Target, a THUMP domain-containing protein from Archaea: MIKVFYFKNRNELKNFLESLKNKFLKGEGEFIYRISGNKLLLFYNGEIEGGNIAYVINKIEEIPELLKDYEFKSFAVRSKRNNSMEDNRIVGKMIKEKMGKIVDLENPDIKVILDDIDGLTIFFIK

Starting antibody Fv: VH: EVQLVESGGGLVKPGGSLRLSCAASGFTFSVTNMSWVRQTPEKRLEWVATIFDDGDDDYFPDSVQGRFTISRDNAKNSLYLQMNSLRAEDTAVYYCARGIGEYDGGYGFSWGQGTTVTVSS VL: DIVMTQTPLSLSVTPGQPASISCKSSQSLLSSYGYLFLNWYLQKPGQSPQLLIYLGSNRASGVPDRFSGSGSGTDFTLKISRVEAEDVGVYYCLQSFTHLYTFGGGTKVEIK

Computed backbone of the complex, before any changes:
Amino acid sequence: MIKVFYFKNRNELKNFLESLKNKFLKGEGEFIYRISGNKLLLFYNGEIEGGNIAYVINKIEEIPELLKDYEFKSFAVRSKRNNSMEDNRIVGKMIKEKMGKIVDLENPDIKVILDDIDGLTIFFIK
Amino acid sequence: EVQLVESGGGLVKPGGSLRLSCAASGFTFSVTNMSWVRQTPEKRLEWVATIFDDGDDDYFPDSVQGRFTISRDNAKNSLYLQMNSLRAEDTAVYYCARGIGEYDGGYGFSWGQGTTVTVSS
Amino acid sequence: DIVMTQTPLSLSVTPGQPASISCKSSQSLLSSYGYLFLNWYLQKPGQSPQLLIYLGSNRASGVPDRFSGSGSGTDFTLKISRVEAEDVGVYYCLQSFTHLYTFGGGTKVEIK
């Protein structure tokens, strides 16, 4: 299971990691993580509350297949990567054309979020 | 129609602070990334800050990093710029700006009318 | 940061004559999908900047067809086929290839 977490500051991130270490000392699961600034990408086995289910991808062209089981009619793409305008256009076009979904920048059913965290490209939905 | 109306500019001494506001209308503010751009007396344009639609991410150029804070209130369709430790080189007209684009606002900016900040002894 | 170098600094044009403004970037603004992340703005006297051209060559809504943008990777040109009195002002290029946006220094266009 992979989750992404965005924290307002380092103390919140550190406190969260301390809580996870304490939980996992009791043998309730295993985790590894990557950090970039106040962003946490968590790879875990067990149950963890909060954050967003994330998908690690090699190419943005993988996104439509990973979305095939989600129910939605409309969407918007909101990349946090350096080339966000390109991501939004290319990913938006693929979802519109390959999946038959409607671009709605004002009131989407889901937002598709891309980010780069510690050398990994991820996406998640909200 | 899209409107961006800035306010809060004025005269302030070096080391002082100002808070700028931008009232937005005519588009769905809560799903739009918002920016501040300034124009110096020499007519140079400088990007100053951007905040993402959810408010979770923001970024700044090195020239204002640590001195300026950007924030938004999606319920009030309002964008803010808190400017601290002001310097003479921060003297400019400050524009509220939204991105323009088919899939997102990344084609560049649509601009308000601006508010003038003067930092002088 | 991507440095944008704009030339000339100023341009004096007889009405009806063509004008050309150059913008150069310190790195390519061409995406792997063929998009040029270069925009042009006009600031008329007493006004805020207005978008003229986006993605290298696309005219914004309401922009006359006498304005055209072109470019490759690092070299970009804005052309005005016949300058009119309403075209006076300062022209700026903007790169949006990264979220660390940078502008050219501006080109003042005047009628002589």

The site spans a basic stretch of the target around Arg78 and Lys80, a helix carrying Met85, Glu86 and Arg89, and a loop bearing Leu105 and Glu106. At the start, heavy-chain aspartates face the basic residues, while aromatic side chains from both chains rest on the helix. Residues are numbered sequentially along each chain, not by an antibody scheme. All structures and outcomes described here come from computed models of the interface, and none is measured.

## Light-chain position 99

Light-chain His99 to Asn ranks better than the starting design. The histidine in CDR-L3 touches only target Asn82. Asparagine still packs there, pairs backbone to backbone with it, and hydrogen bonds to target Ser84 and the backbone of Arg81. The smaller amide probably fits this polar turn more closely than the ring. This mutant becomes the current lead.

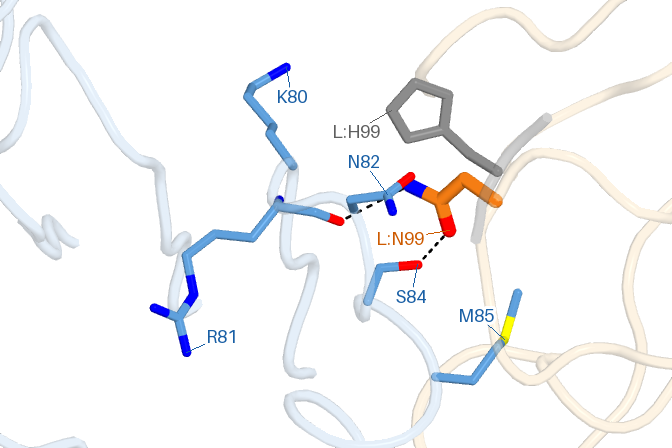
Light-chain His99 to Asn beside target Arg81, Asn82 and Ser84, with the old side chain gray, the new one orange and target residues blue. Only one of the repeated predictions is pictured each time, with dashes for its possible hydrogen bonds; the text counts only contacts that most of the models share.

## Heavy-chain 104 and light-chain 33

Heavy-chain Asp104 to Arg with light-chain Tyr33 to Asp gives a poorer predicted binder. In CDR-H3, a salt bridge to target Arg78 becomes a meeting of like charges, although the new arginine reaches Leu105. In CDR-L1, aspartate pairs with target Arg89 but gives up the tyrosine's packing on Ile60 and Glu86 and its hydrogen bond to Glu61. Either change could be responsible, and neither is kept.

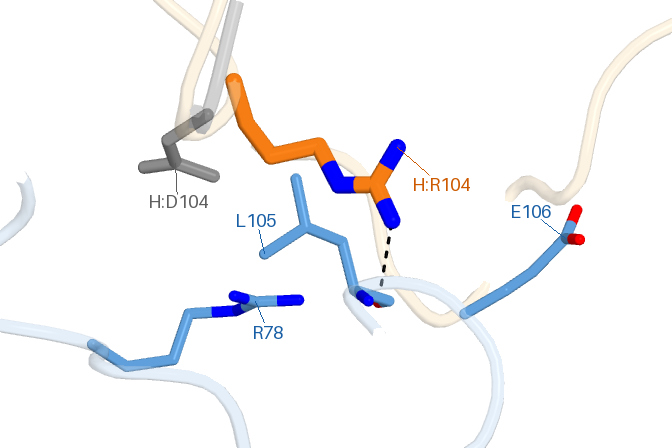
Heavy-chain Asp104 to Arg near target Arg78 and Leu105, with the old binder laid onto the new pose.

## Heavy-chain 104 with light-chain 31 and 33

Combining heavy-chain Asp104 to Arg with light-chain Ser31 to Asn and Tyr33 to Asn leaves the ranking about level. The antibody, however, sits differently. Heavy-chain Arg104 now meets target Asp69 and Tyr70, light-chain Asn31 moves from target Glu86 to Asp69, and light-chain Asn33 has no lasting partner. The tie therefore says little about how these residues suit the original site. The current lead stays.

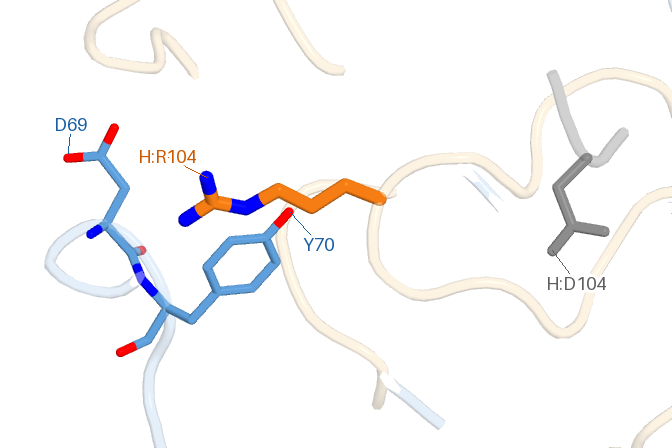
Heavy-chain Asp104 to Arg beside target Asp69 and Tyr70, with the old binder laid onto the new pose.

## Heavy-chain position 31

Heavy-chain Val31 to Tyr is predicted to be tolerated, without a gain. This CDR-H1 residue keeps its backbone hydrogen bond to target Arg78, and the ring extends its packing from Glu106 to Asn107 and Pro108. Elsewhere, heavy-chain Glu102 loses a salt bridge to target Arg89, which may offset the added contact. Valine is retained.

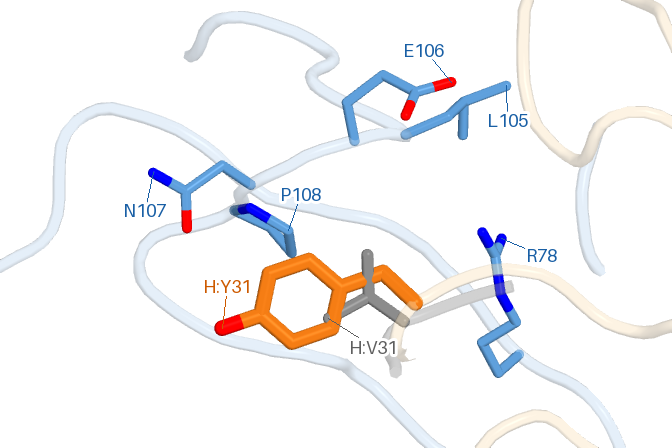
Heavy-chain Val31 to Tyr with target Arg78, Glu106, Asn107 and Pro108.

## Heavy-chain 56 and light-chain 33

Heavy-chain Asp56 to Ser with light-chain Tyr33 to Trp is predicted to be severely damaging, and the mutant cannot be placed reliably on the target. In the current lead, the aspartate touches target Tyr6 and pairs with Lys80 and Lys126. Serine lacks that charge, while tryptophan is bulkier than tyrosine and lacks the hydroxyl suited to target Glu61. Their separate effects are unknown, and both are dropped.

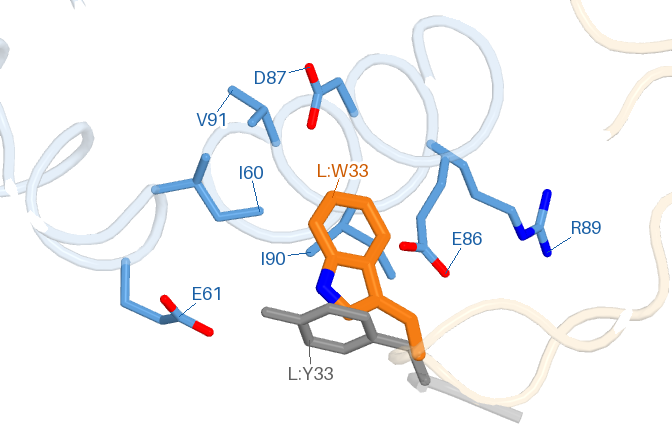
Light-chain Tyr33 to Trp among target Ile60, Glu61, Glu86 and Ile90, with the mutant laid onto the earlier pose.

## Heavy-chain 28 and 106 with light-chain 35

The mutant carrying heavy-chain Thr28 to Ser, heavy-chain Gly106 to Ala and light-chain Tyr35 to Arg ranks far worse, with no dependable binding arrangement. Beforehand, the threonine rests on target Glu106, the glycine grazes Met85, and the tyrosine lies on Arg89 and Ile90 while hydrogen bonding to Lys93. An arginine among those positive charges is a plausible liability, but the other substitutions cannot be cleared. None is carried forward.

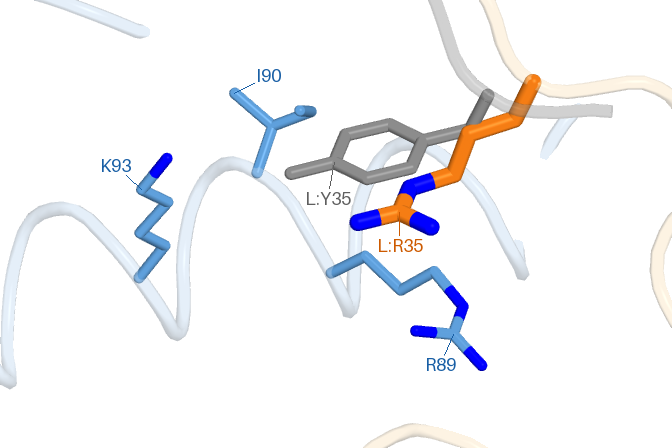
Light-chain Tyr35 to Arg near target Arg89, Ile90 and Lys93.

## Heavy-chain position 103

Heavy-chain Tyr103 to Met is expected to reduce affinity sharply, and the model finds no convincing placement. The CDR-H3 tyrosine lies across target Arg89, Gly92, Lys93 and Val103. A helix glycine leaves a shallow surface that a flat ring can cover, and flexible methionine seems unable to replace that support in this background. Tyrosine stays.

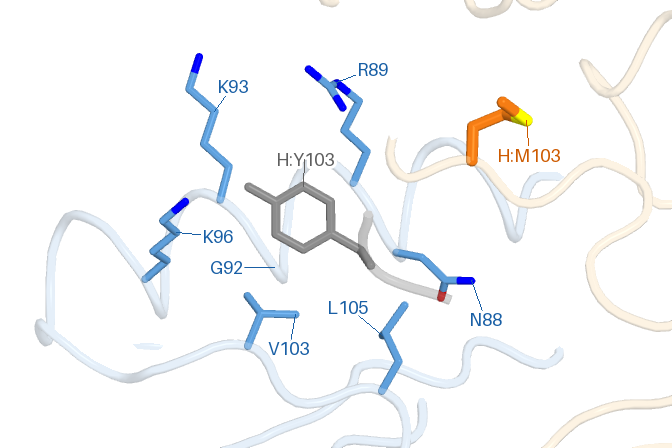
Heavy-chain Tyr103 to Met against target Arg89, Gly92, Lys93 and Val103, with the mutant laid onto the earlier pose.

## Light-chain position 101

Light-chain Tyr101 to Gly ranks worse. The CDR-L3 ring packs against target Met85, whereas glycine makes no sustained contact. Heavy-chain Asp104 also loses its hold on target Asn88, suggesting that the ring both covers the methionine and steadies neighboring loops. The substitution is discarded.

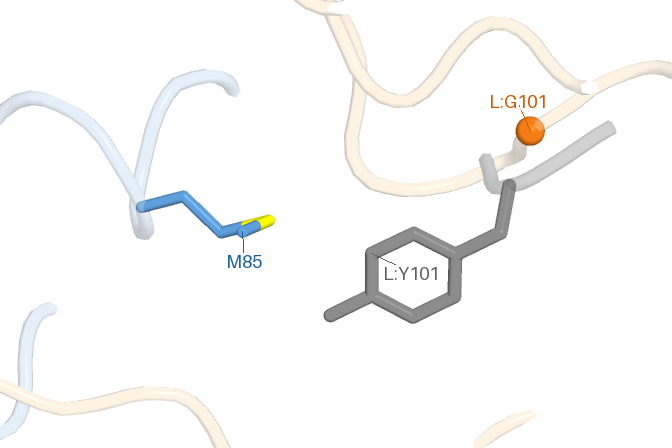
Light-chain Tyr101 to Gly beside target Met85.

## Heavy-chain 33 and light-chain 37

Heavy-chain Asn33 to Tyr with light-chain Phe37 to Tyr is expected to enhance affinity. The asparagine only brushes target Arg78, but its replacement packs on that residue and hydrogen bonds to Asn88 and the backbone of Ser79. The light-chain ring keeps its packing on target Met85 and Glu86 and adds a hydrogen bond to Glu86. Both tyrosines combine packing with polar contact, though their shares of the gain are unresolved. The pair enters the current lead.

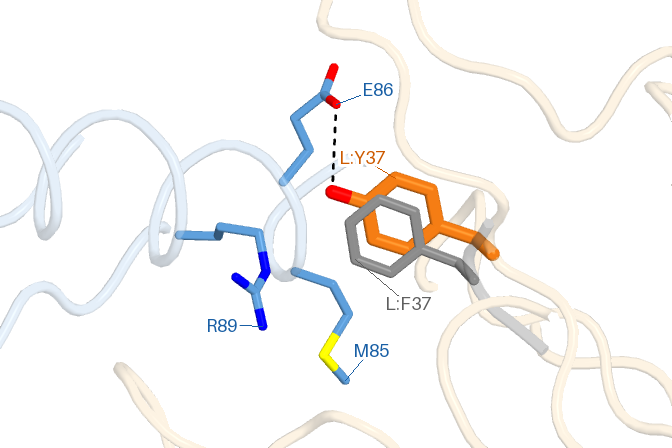
Light-chain Phe37 to Tyr with target Met85, Glu86 and Arg89.

## Heavy-chain position 56

Heavy-chain Asp56 to Tyr makes a much better predicted binder. In the current lead, this CDR-H2 aspartate touches target Tyr6 and pairs with Lys126. Tyrosine surrenders the salt bridge and spreads across target Tyr6, Phe7 and Lys8. Heavy-chain Asp54 also loses its link to target Lys126, so broad packing here appears to be worth more than those charge pairs. The mutant takes over as the current lead.

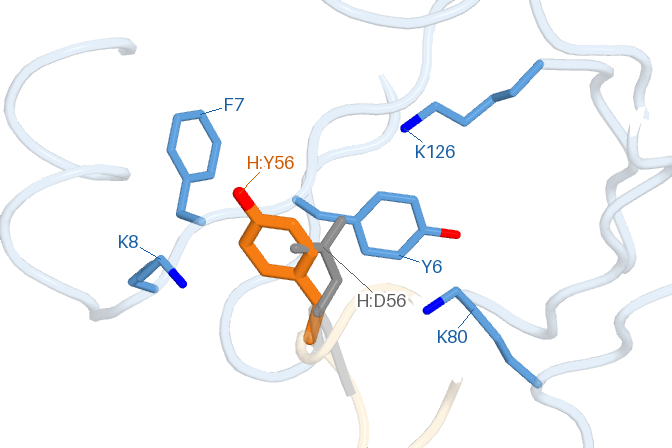
Heavy-chain Asp56 to Tyr near target Tyr6, Phe7, Lys8 and Lys126.

## Heavy-chain 103 and 106 with light-chain 32

Together, heavy-chain Tyr103 to Met, heavy-chain Gly106 to Tyr and light-chain Ser32 to Gln are predicted to be roughly neutral. Methionine trades the ring's broad packing for a glancing touch on target Arg89. The new tyrosine reaches target Leu105, and the glutamine just skims Glu86, where serine had no partner. Since the same methionine was very costly alone, the added ring or the improved background may compensate. The current lead is unchanged.

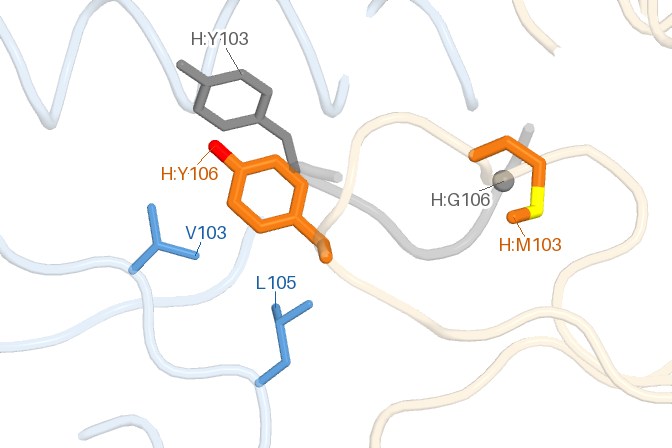
Heavy-chain Tyr103 to Met and Gly106 to Tyr near target Val103 and Leu105, with the old binder laid onto the new pose.

## Heavy-chain 32, 58 and 104

The heavy-chain substitutions Thr32 to Lys, Asp58 to Thr and Asp104 to Gly are jointly predicted to be advantageous. Lysine turns an idle position into a salt bridge with target Glu106 and a hydrogen bond to the Leu105 backbone. The aspartate at 104, by now only packing on target Asn88, gives way to a glycine whose backbone bonds to Arg78. Heavy-chain Phe52 and Asp53 gain contacts with that arginine too. Position 58 has no persistent contact before or after. No single substitution can be credited, and all three join the current lead.

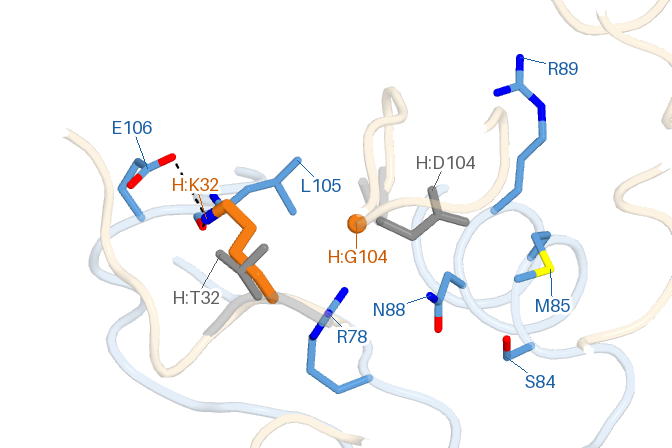
Heavy-chain Asp104 to Gly and Thr32 to Lys with target Arg78, Asn88, Leu105 and Glu106.

## Heavy-chain position 28

Heavy-chain Thr28 to Lys ranks far worse. The CDR-H1 threonine now hydrogen bonds to both the backbone and side chain of target Glu106. Lysine still packs there and bonds to Asn107, but loses that network and forms no salt bridge. Heavy-chain Lys32 also lets go of the target's Leu105 backbone. Close fit probably matters more here than opposite charge, and threonine is kept.

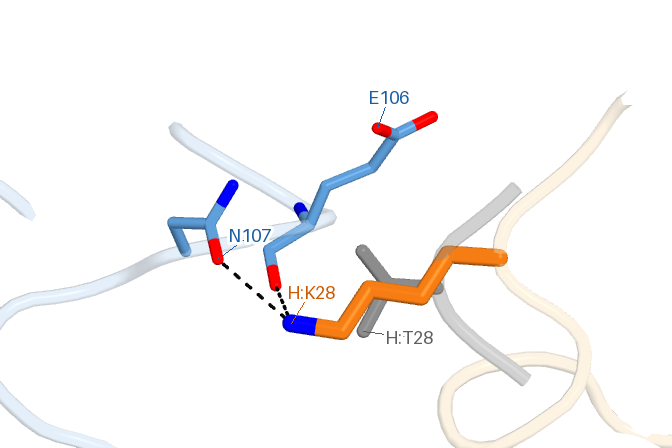
Heavy-chain Thr28 to Lys beside target Glu106 and Asn107.

## Heavy-chain 54 and 56 with light-chain 100

Heavy-chain Asp54 to Ile, heavy-chain Tyr56 to Phe and light-chain Leu100 to Ser yield a far poorer predicted binder. Isoleucine packs on target Arg78 in place of a salt bridge to Lys80. Phenylalanine no longer rests on target Tyr6, Phe7 and Lys8, and serine loses the leucine's faint contact with Asn82. CDR-H1 sheds hydrogen bonds as well. The damage cannot be pinned on the missing tyrosine hydroxyl alone, and the mutant is set aside.

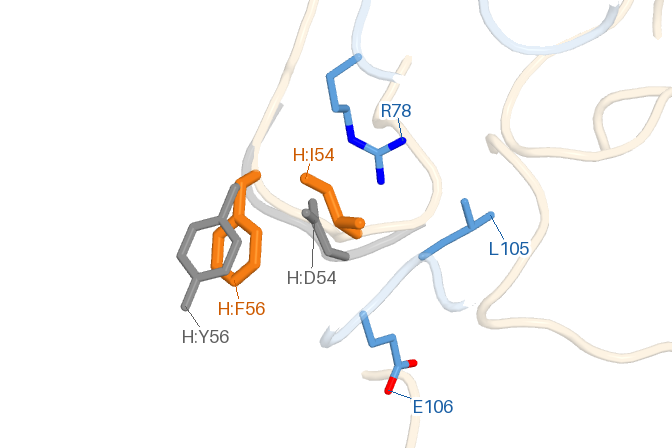
Heavy-chain Tyr56 to Phe and Asp54 to Ile with target Arg78, Leu105 and Glu106, with the old binder laid onto the new pose.

## The resulting antibody

The best design ranks far better than the start, and its interface is predicted with confidence. It carries heavy-chain Lys32, Tyr33, Tyr56, Thr58 and Gly104, with light-chain Tyr37 and Asn99.

Its sequence: VH: EVQLVESGGGLVKPGGSLRLSCAASGFTFSVKYMSWVRQTPEKRLEWVATIFDDGYDTYFPDSVQGRFTISRDNAKNSLYLQMNSLRAEDTAVYYCARGIGEYGGGYGFSWGQGTTVTVSS VL: DIVMTQTPLSLSVTPGQPASISCKSSQSLLSSYGYLYLNWYLQKPGQSPQLLIYLGSNRASGVPDRFSGSGSGTDFTLKISRVEAEDVGVYYCLQSFTNLYTFGGGTKVEIK

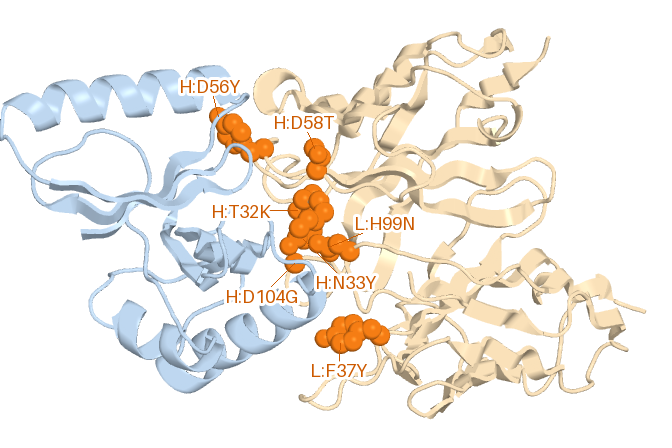
The whole final complex, with the target pale blue, the binder pale orange and side chains that differ from the start as orange spheres.

## What the target asks of a binder

The predictions favor tyrosines along the target helix: heavy-chain 103 over Gly92 and light-chain 101 on Met85. The best design also has light-chain tyrosines at 33, 35 and 37 and a heavy-chain tyrosine at 33, though these were varied only in combinations. The clearest single gain comes from heavy-chain Tyr56 on target Tyr6, Phe7 and Lys8.

Polar regions favor close-fitting partners, notably light-chain Asn99 at the target's Arg81 to Ser84 turn and heavy-chain Thr28 at Glu106. In the favored arrangement, heavy-chain Lys32 pairs with target Glu106, heavy-chain aspartates 53, 54 and 57 meet target Arg78, Lys80 and Lys39, and heavy-chain Gly104 offers its backbone to target Arg78.

The models argue against removing well-packed rings without compensation, or trading the hydrogen bonds of heavy-chain Thr28 for a long charged side chain. More tentatively, they discourage arginines facing the target's Arg78, Arg89 or Lys93.